The target is a DUF3502 domain-containing protein from Roseburia intestinalis.

Target sequence: MNKSAERSPYYGFVFDASNVVNEMTALTNVVKQYYPGLVCGSLDPDEAIPEFIKALKDAGVDTVVAEKQKQLDAWIAANQ

Starting minibinder: MSKLARRFMDVKNAQTAQEAIVSLAFMVVEVGENATPEDMRVTEKRMVGLYEELEKEPDSEDIRLMKLLVRIILKIIRKKLAAQ

Predicted structure:
Amino acid sequence: MNKSAERSPYYGFVFDASNVVNEMTALTNVVKQYYPGLVCGSLDPDEAIPEFIKALKDAGVDTVVAEKQKQLDAWIAANQ
Amino acid sequence: MSKLARRFMDVKNAQTAQEAIVSLAFMVVEVGENATPEDMRVTEKRMVGLYEELEKEPDSEDIRLMKLLVRIILKIIRKKLAAQ
């Protein structure tokens, strides 16, 4: 039995992605687009990582997180 | 709980590979813009452990993408914490 208090107070929360399907798809595609250059080293990391971060933000990473936070807040209110 | 800790929990609790990938992508953004060294130190340890778990998984495109994201997070953290 793991008694290290590993369960977060939000352990039962399940995210419903139905309102952000397009953003989830776009974010996954950004990761796929950057994968070859970052893995193979053809992109300069000091330049490529900031571009990657911008592309993630443009694809809606903050929108997905805001939706998750909204759902988590509602779940907490309903479950204490 | 910090934003990084919350997103790591999202990775651990993800129902799909896509959810895990997106949560890791958020962590890339957060460490790239995050100023708190304490959150980065905790996250570095979590990312090392996650990478070890991912290495035990059968190879797949999703696992490769998650491994890449973990490596990027570690690279950013280690560069930012390398202040002498």

All structures and changes in binding described here are computed predictions, not measurements.

## Design 1: positions 22 and 28

V22->I + V28->I enlarges two valines on binder helix 2. V22 touches target M24 and L27, while V28 meets target F52, I53 and L56. The design is predicted to bind much more weakly than the starting sequence, which remains the template. I22 keeps its partners, but I28 loses target L56, and binder V29 and E33 no longer rest against target K57. The added bulk may shift the helix in this setting.

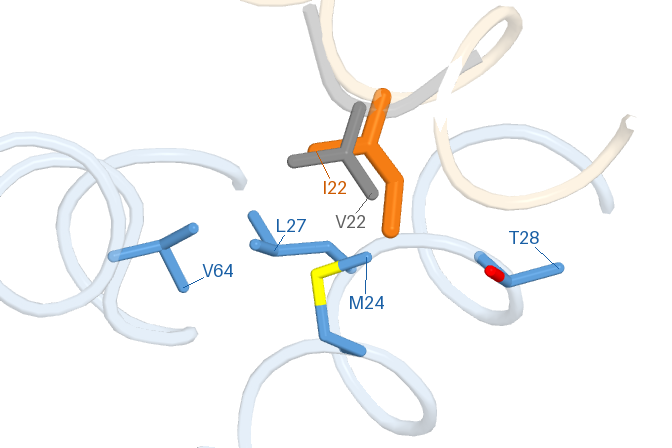
V22->I near target M24, L27 and T28, with the old side chain gray, the new one orange and target residues blue. Throughout, dashed lines are the polar contacts of just the one model drawn; the text counts only contacts that most of the models share.

## Design 2: positions 22 and 76

V22->F + I76->W puts aromatic rings where binder V22 meets target M24 and L27, and where I76, on helix 4, meets target I49. Predicted affinity decreases sharply. Both rings keep those partners and W76 adds target P50, but binder V28 and V29 lose target L56. One or both rings may prop the surfaces apart.

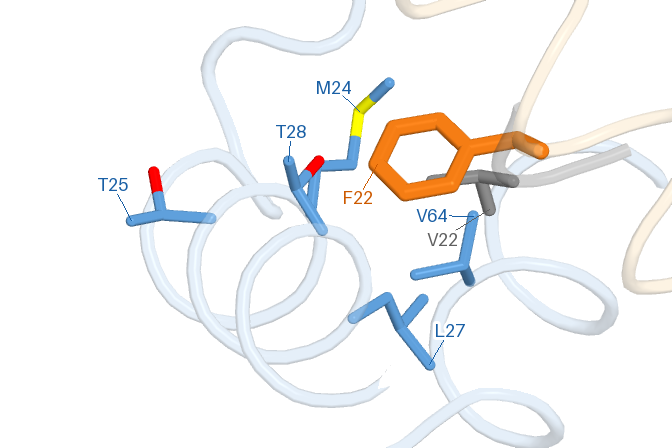
V22->F beside target M24 and L27.

## Design 3: positions 23 and 33

In S23->N + E33->L, the old serine only grazes target K68 and the glutamate forms a salt bridge with target K57. Predicted affinity is essentially unchanged, and the template stays. N23 hydrogen-bonds to target K68, while L33 lies against target I53 and K57. These contacts may offset the lost charge pair, or neither site may matter much.

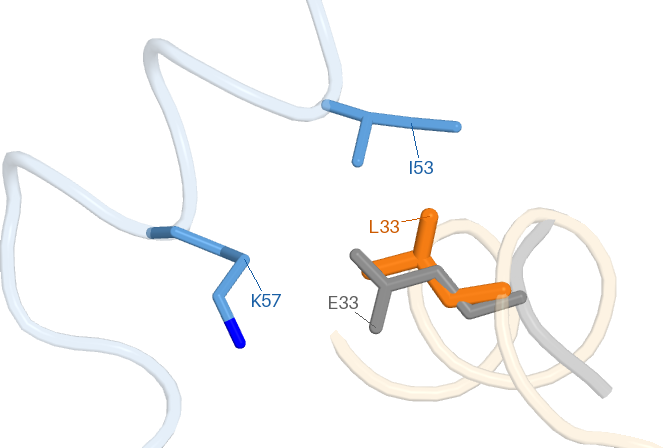
E33->L with target I53 and K57.

## Design 4: positions 28 and 29

V28->Y + V29->A alters neighbors on helix 2 that together cover target F52, I53, L56 and K57. By the model, this design is far less likely to bind. It cannot be placed reliably on the target, so its contacts are unknown. Tyrosine may be too large for the site, and alanine may leave a gap.

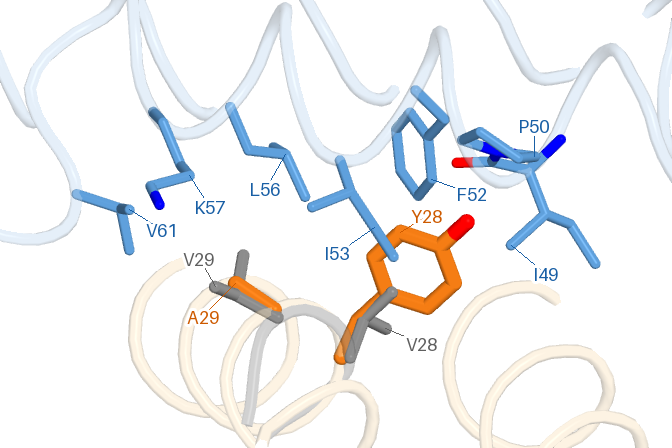
V28->Y + V29->A laid onto the template's pose, near target F52, I53, L56 and K57.

## Design 5: positions 9 and 15

M9->S + Q15->N shortens binder M9, on helix 1, and Q15, in a loop, which only brush target S8 and V14 respectively. The modelled interface is about as good as before, and the template is kept. The new residues are just as marginal, suggesting that neither original contributes much.

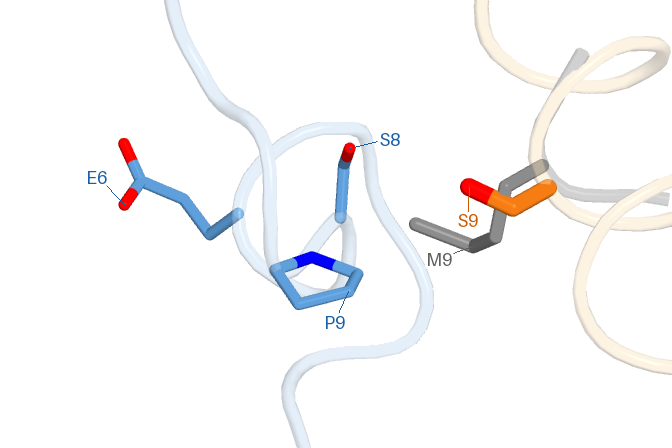
M9->S near target S8 and P9.

## Design 6: positions 9 and 68

M9->A + L68->F trims that same methionine and enlarges a helix 4 leucine resting on target Y35 and V39. This design is predicted to bind more tightly and becomes the template. A9 has no lasting target contact, whereas F68 reaches target V31, Y34, L38 and F52 as well as Y35 and V39. The ring appears to fill a hydrophobic pocket that leucine only partly occupies, making it the likelier contributor, though it is not tested alone.

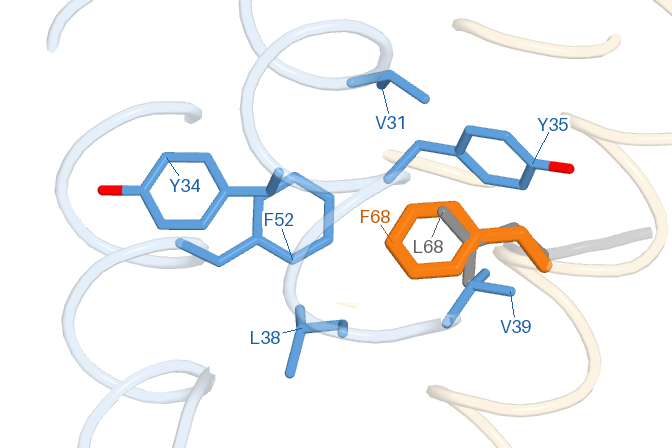
L68->F among target V31, Y34, Y35, L38, V39 and F52.

## Design 7: positions 68 and 72

F68->N + I72->V replaces the ring in that pocket and shortens binder I72, which touches target L38 and I49. The modelled interface deteriorates. N68 retains only target Y35, and V72 trades its partners for target F52. A small polar amide is probably a poor match for so greasy a site, although the valine may share the cost.

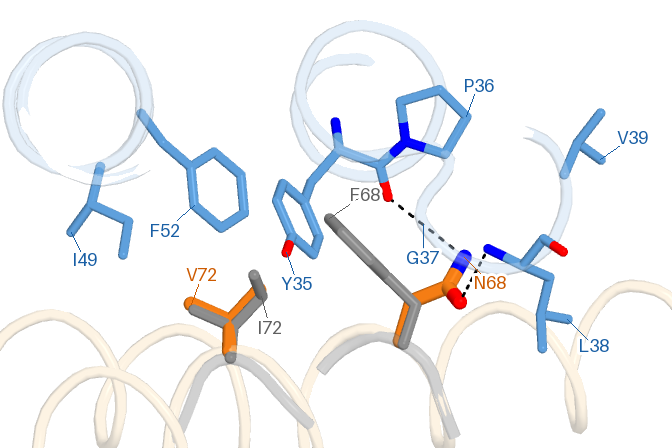
F68->N + I72->V near target Y35, L38, V39, I49 and F52.

## Design 8: positions 13 and 65

N13->Q + L65->I changes a helix 1 asparagine with no persistent target contact and a helix 4 leucine lying against target V31, K32 and Y35. Predicted affinity decreases. Q13 gains a hydrogen bond to target S8, but I65 loses target V31 and binder F68 loses target Y34. Isoleucine branches closer to the backbone than leucine, which may spoil the fit beside the pocket.

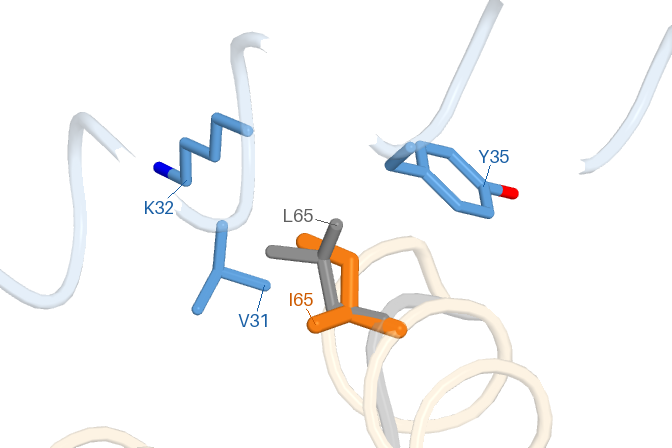
L65->I with target V31, K32 and Y35.

## Design 9: positions 7 and 65

R7->L + L65->V swaps binder R7, which leans on target V65, and shortens the leucine against target V31, K32 and Y35. Much weaker binding is predicted. L7 makes no steady contact, the new valine only skims the leucine's partners, and binder F68 again loses target Y34. Valine seems too short here, though losing the arginine may also count.

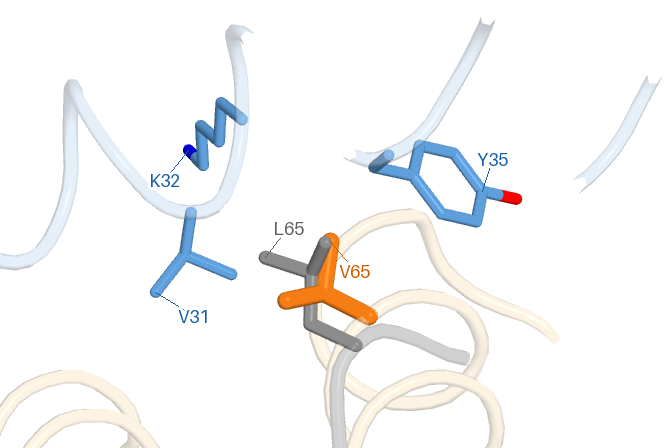
L65->V facing target V31, K32 and Y35.

## Design 10: positions 33 and 65

E33->K + L65->I reverses the charge that pairs with target K57 and again replaces the leucine touching target V31, K32 and Y35. The modelled interface deteriorates greatly. K33 puts a positive charge close to target K57, and I65 once more misses target V31. The drop exceeds that of design 8, which also has I65, so repulsion plausibly adds to the poorer packing.

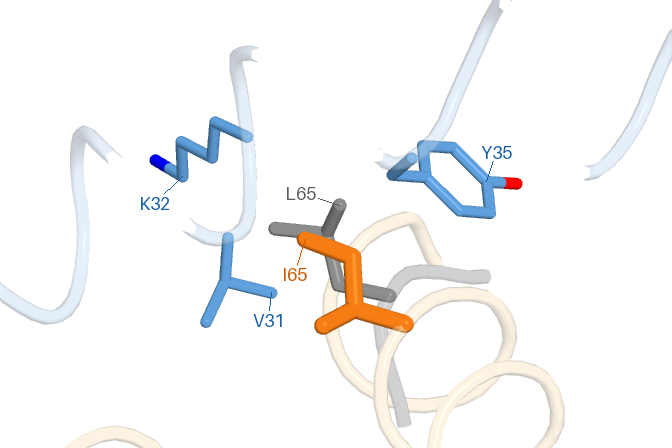
L65->I beside target V31, K32 and Y35.

## Design 11: positions 68 and 71

F68->Y + R71->V adds a hydroxyl to the pocket-filling ring and replaces a binder arginine that has no stable target contact. The design is less likely to bind, by the model. V71 also stays clear of the target, while Y68 keeps only target Y35 and V39. The hydroxyl may be hard to bury, preventing the ring from settling in.

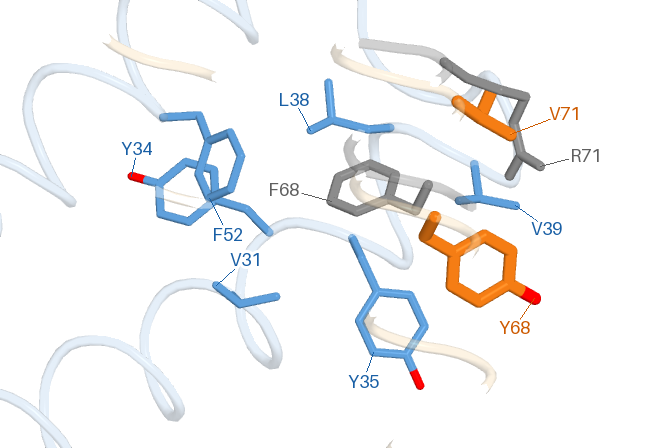
F68->Y with target V31, Y34, Y35, L38, V39 and F52.

## Design 12: positions 61 and 68

E61->R + F68->L replaces a glutamate that, in this template, hardly reaches target K32, and restores the original leucine in the pocket. It is predicted to bind more weakly. R61 brings like charge against target K32, and L68 touches target Y35, L38 and V39 but misses V31, Y34 and F52. Repulsion and an underfilled pocket could both contribute.

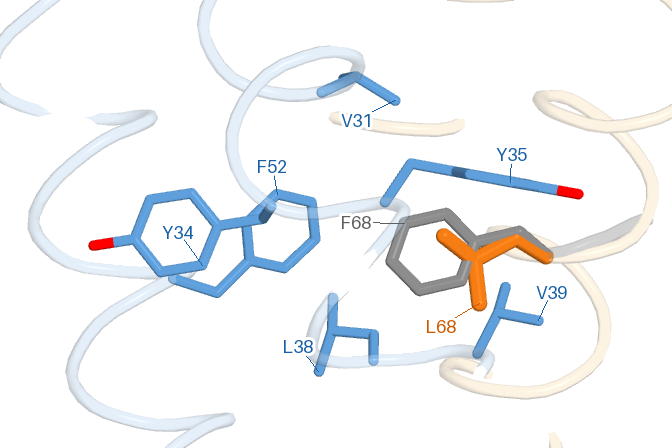
F68->L among target V31, Y34, Y35, L38, V39 and F52.

## Design 13: positions 10 and 75

D10->Y + K75->Y replaces binder D10, salt-bridged to target K68, and binder K75, which rests on target P45. Predicted affinity increases, and this becomes the template, with A9 and F68 retained. Binder Y10 lies against target K68 and L72 and hydrogen-bonds to target Q69. Y75 covers target P45 and I49 and hydrogen-bonds to target D46. Binder N13 also gains a hydrogen bond to the backbone of target F13. Tyrosine seems suited to both sites, offering a ring for nonpolar surface and a hydroxyl for a polar neighbor, but their shares cannot be separated.

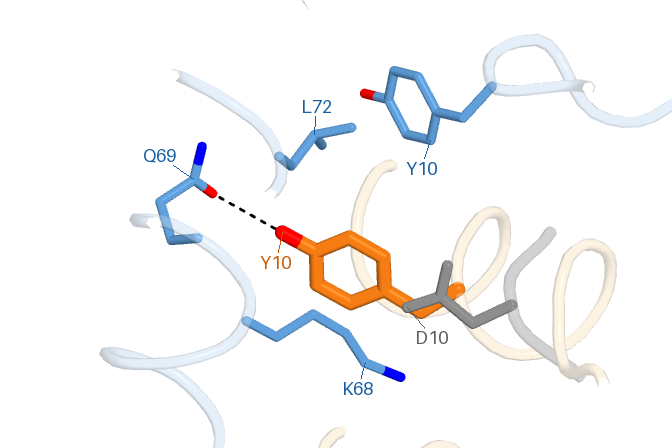
D10->Y with target K68, Q69 and L72.

## Design 14: positions 13 and 26

The substitutions are N13->L + F26->Y. Binder N13 now hydrogen-bonds to target S8 and the F13 backbone and touches target Y10, while binder F26 covers target V61, V64 and V65. The modelled interface deteriorates. L13 keeps only target Y10, and Y26 loses target V64. Leucine's side chain cannot replace the hydrogen bonds, and a hydroxyl may sit poorly among valines, so either could be responsible.

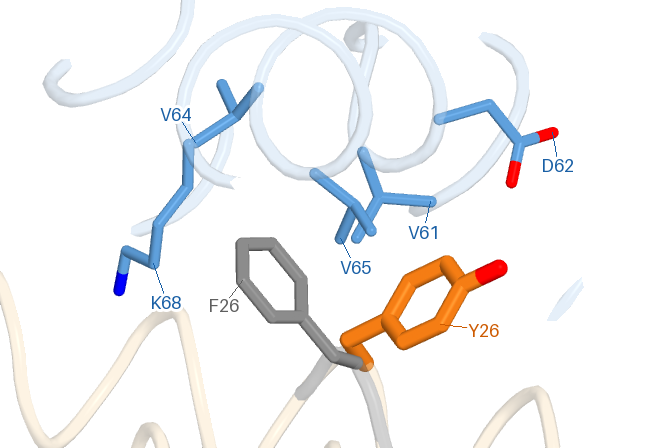
F26->Y near target V61, V64 and V65.

## Design 15: positions 22 and 28

V22->I + V28->I is applied to the current template, where V22 still meets target M24 and L27, and V28 meets target F52, I53 and L56. Predicted affinity holds about level, and the valines stay. As in design 1, I22 keeps its partners and I28 loses target L56, but this time no contact with target K57 is lost. The substitutions adopted since then may help the binder tolerate the extra bulk.

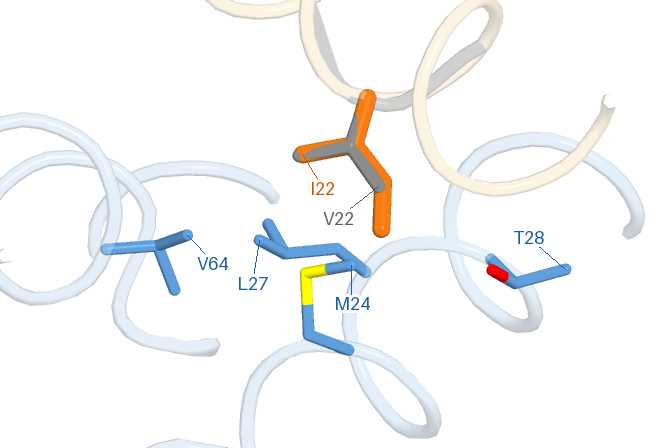
V22->I beside target M24, L27 and T28.

## Design 16: positions 7 and 69

R7->K + L69->S conserves the charge of the binder residue touching target V65 and shrinks a leucine that meets target V31 and F52. The design is about as likely to bind, by the model, and is not carried forward. K7 keeps its partner, while S69 only grazes target V31. Binder I72 picks up target F52, which may compensate.

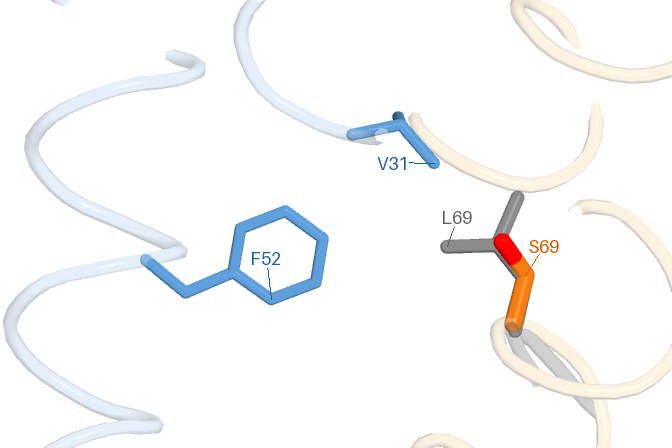
L69->S with target V31 and F52.

## Design 17: positions 1 and 26

M1->P + F26->A changes the binder's first residue, which brushes target Y10, and removes the ring over target V61, V64 and V65. It is predicted to bind about as tightly as the template, which stays. P1 remains marginal, and A26 scarcely reaches target V61 and V65. The contacts do not explain why losing the ring costs so little.

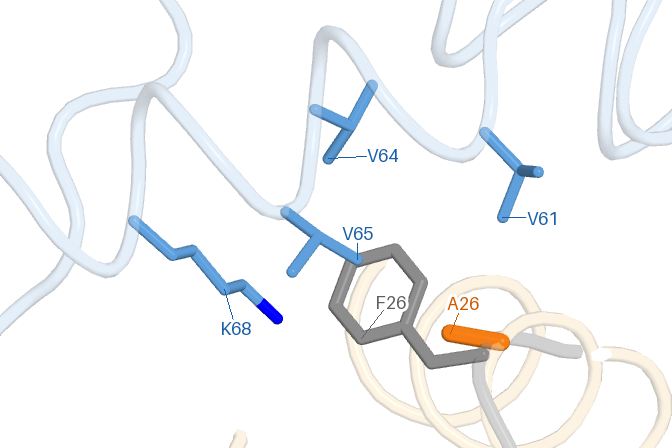
F26->A facing target V61, V64 and V65.

## Design 18: positions 13 and 22

N13->T + V22->M replaces the asparagine bonded to target S8 and the F13 backbone, and lengthens the valine against target M24 and L27. Predicted affinity decreases. T13 keeps the S8 hydrogen bond and touches target F13, but loses the backbone bond and target Y10. M22 adds target T28, while binder E19 loses its salt bridge to target K68 and binder L65 loses target V31. Lost polar contacts, crowding by methionine, or both may be the cause.

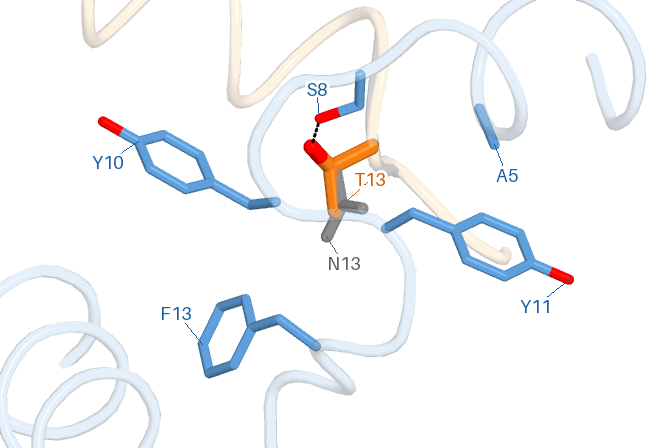
N13->T near target S8, Y10 and F13.

## What this target wants

The best overall is design 13, which carries M9->A + D10->Y + L68->F + K75->Y and is predicted to bind far more tightly than the start.

Final sequence: MSKLARRFAYVKNAQTAQEAIVSLAFMVVEVGENATPEDMRVTEKRMVGLYEELEKEPDSEDIRLMKFLVRIILYIIRKKLAAQ

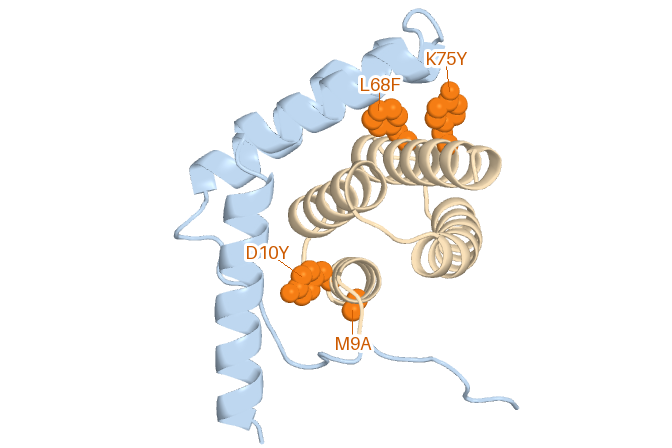
The final complex, with the target pale blue, the binder pale orange and side chains that differ from the start as orange spheres.

The predictions favor a hydrophobic core with polar contacts around it. On binder helix 4, they favor phenylalanine at 68, filling the pocket between target V31, Y34, Y35, L38, V39 and F52, with leucine beside it at 65. On helix 2, compact valines at 22, 28 and 29 suit target M24 and L27 and the surface around I53 and L56. Around this core, the model favors the pair of tyrosines at binder 10 and 75, each combining packing with a hydrogen bond, and asparagine at 13 against the target's S8 to F13 loop. Binder F26 and L69 touch the target but appear more forgiving.

The things to avoid are inferred from paired substitutions: smaller or more polar residues at binder 68, isoleucine or valine at 65, large side chains at 22 and 28, and positive charges at 33 or 61, which face target K57 and K32.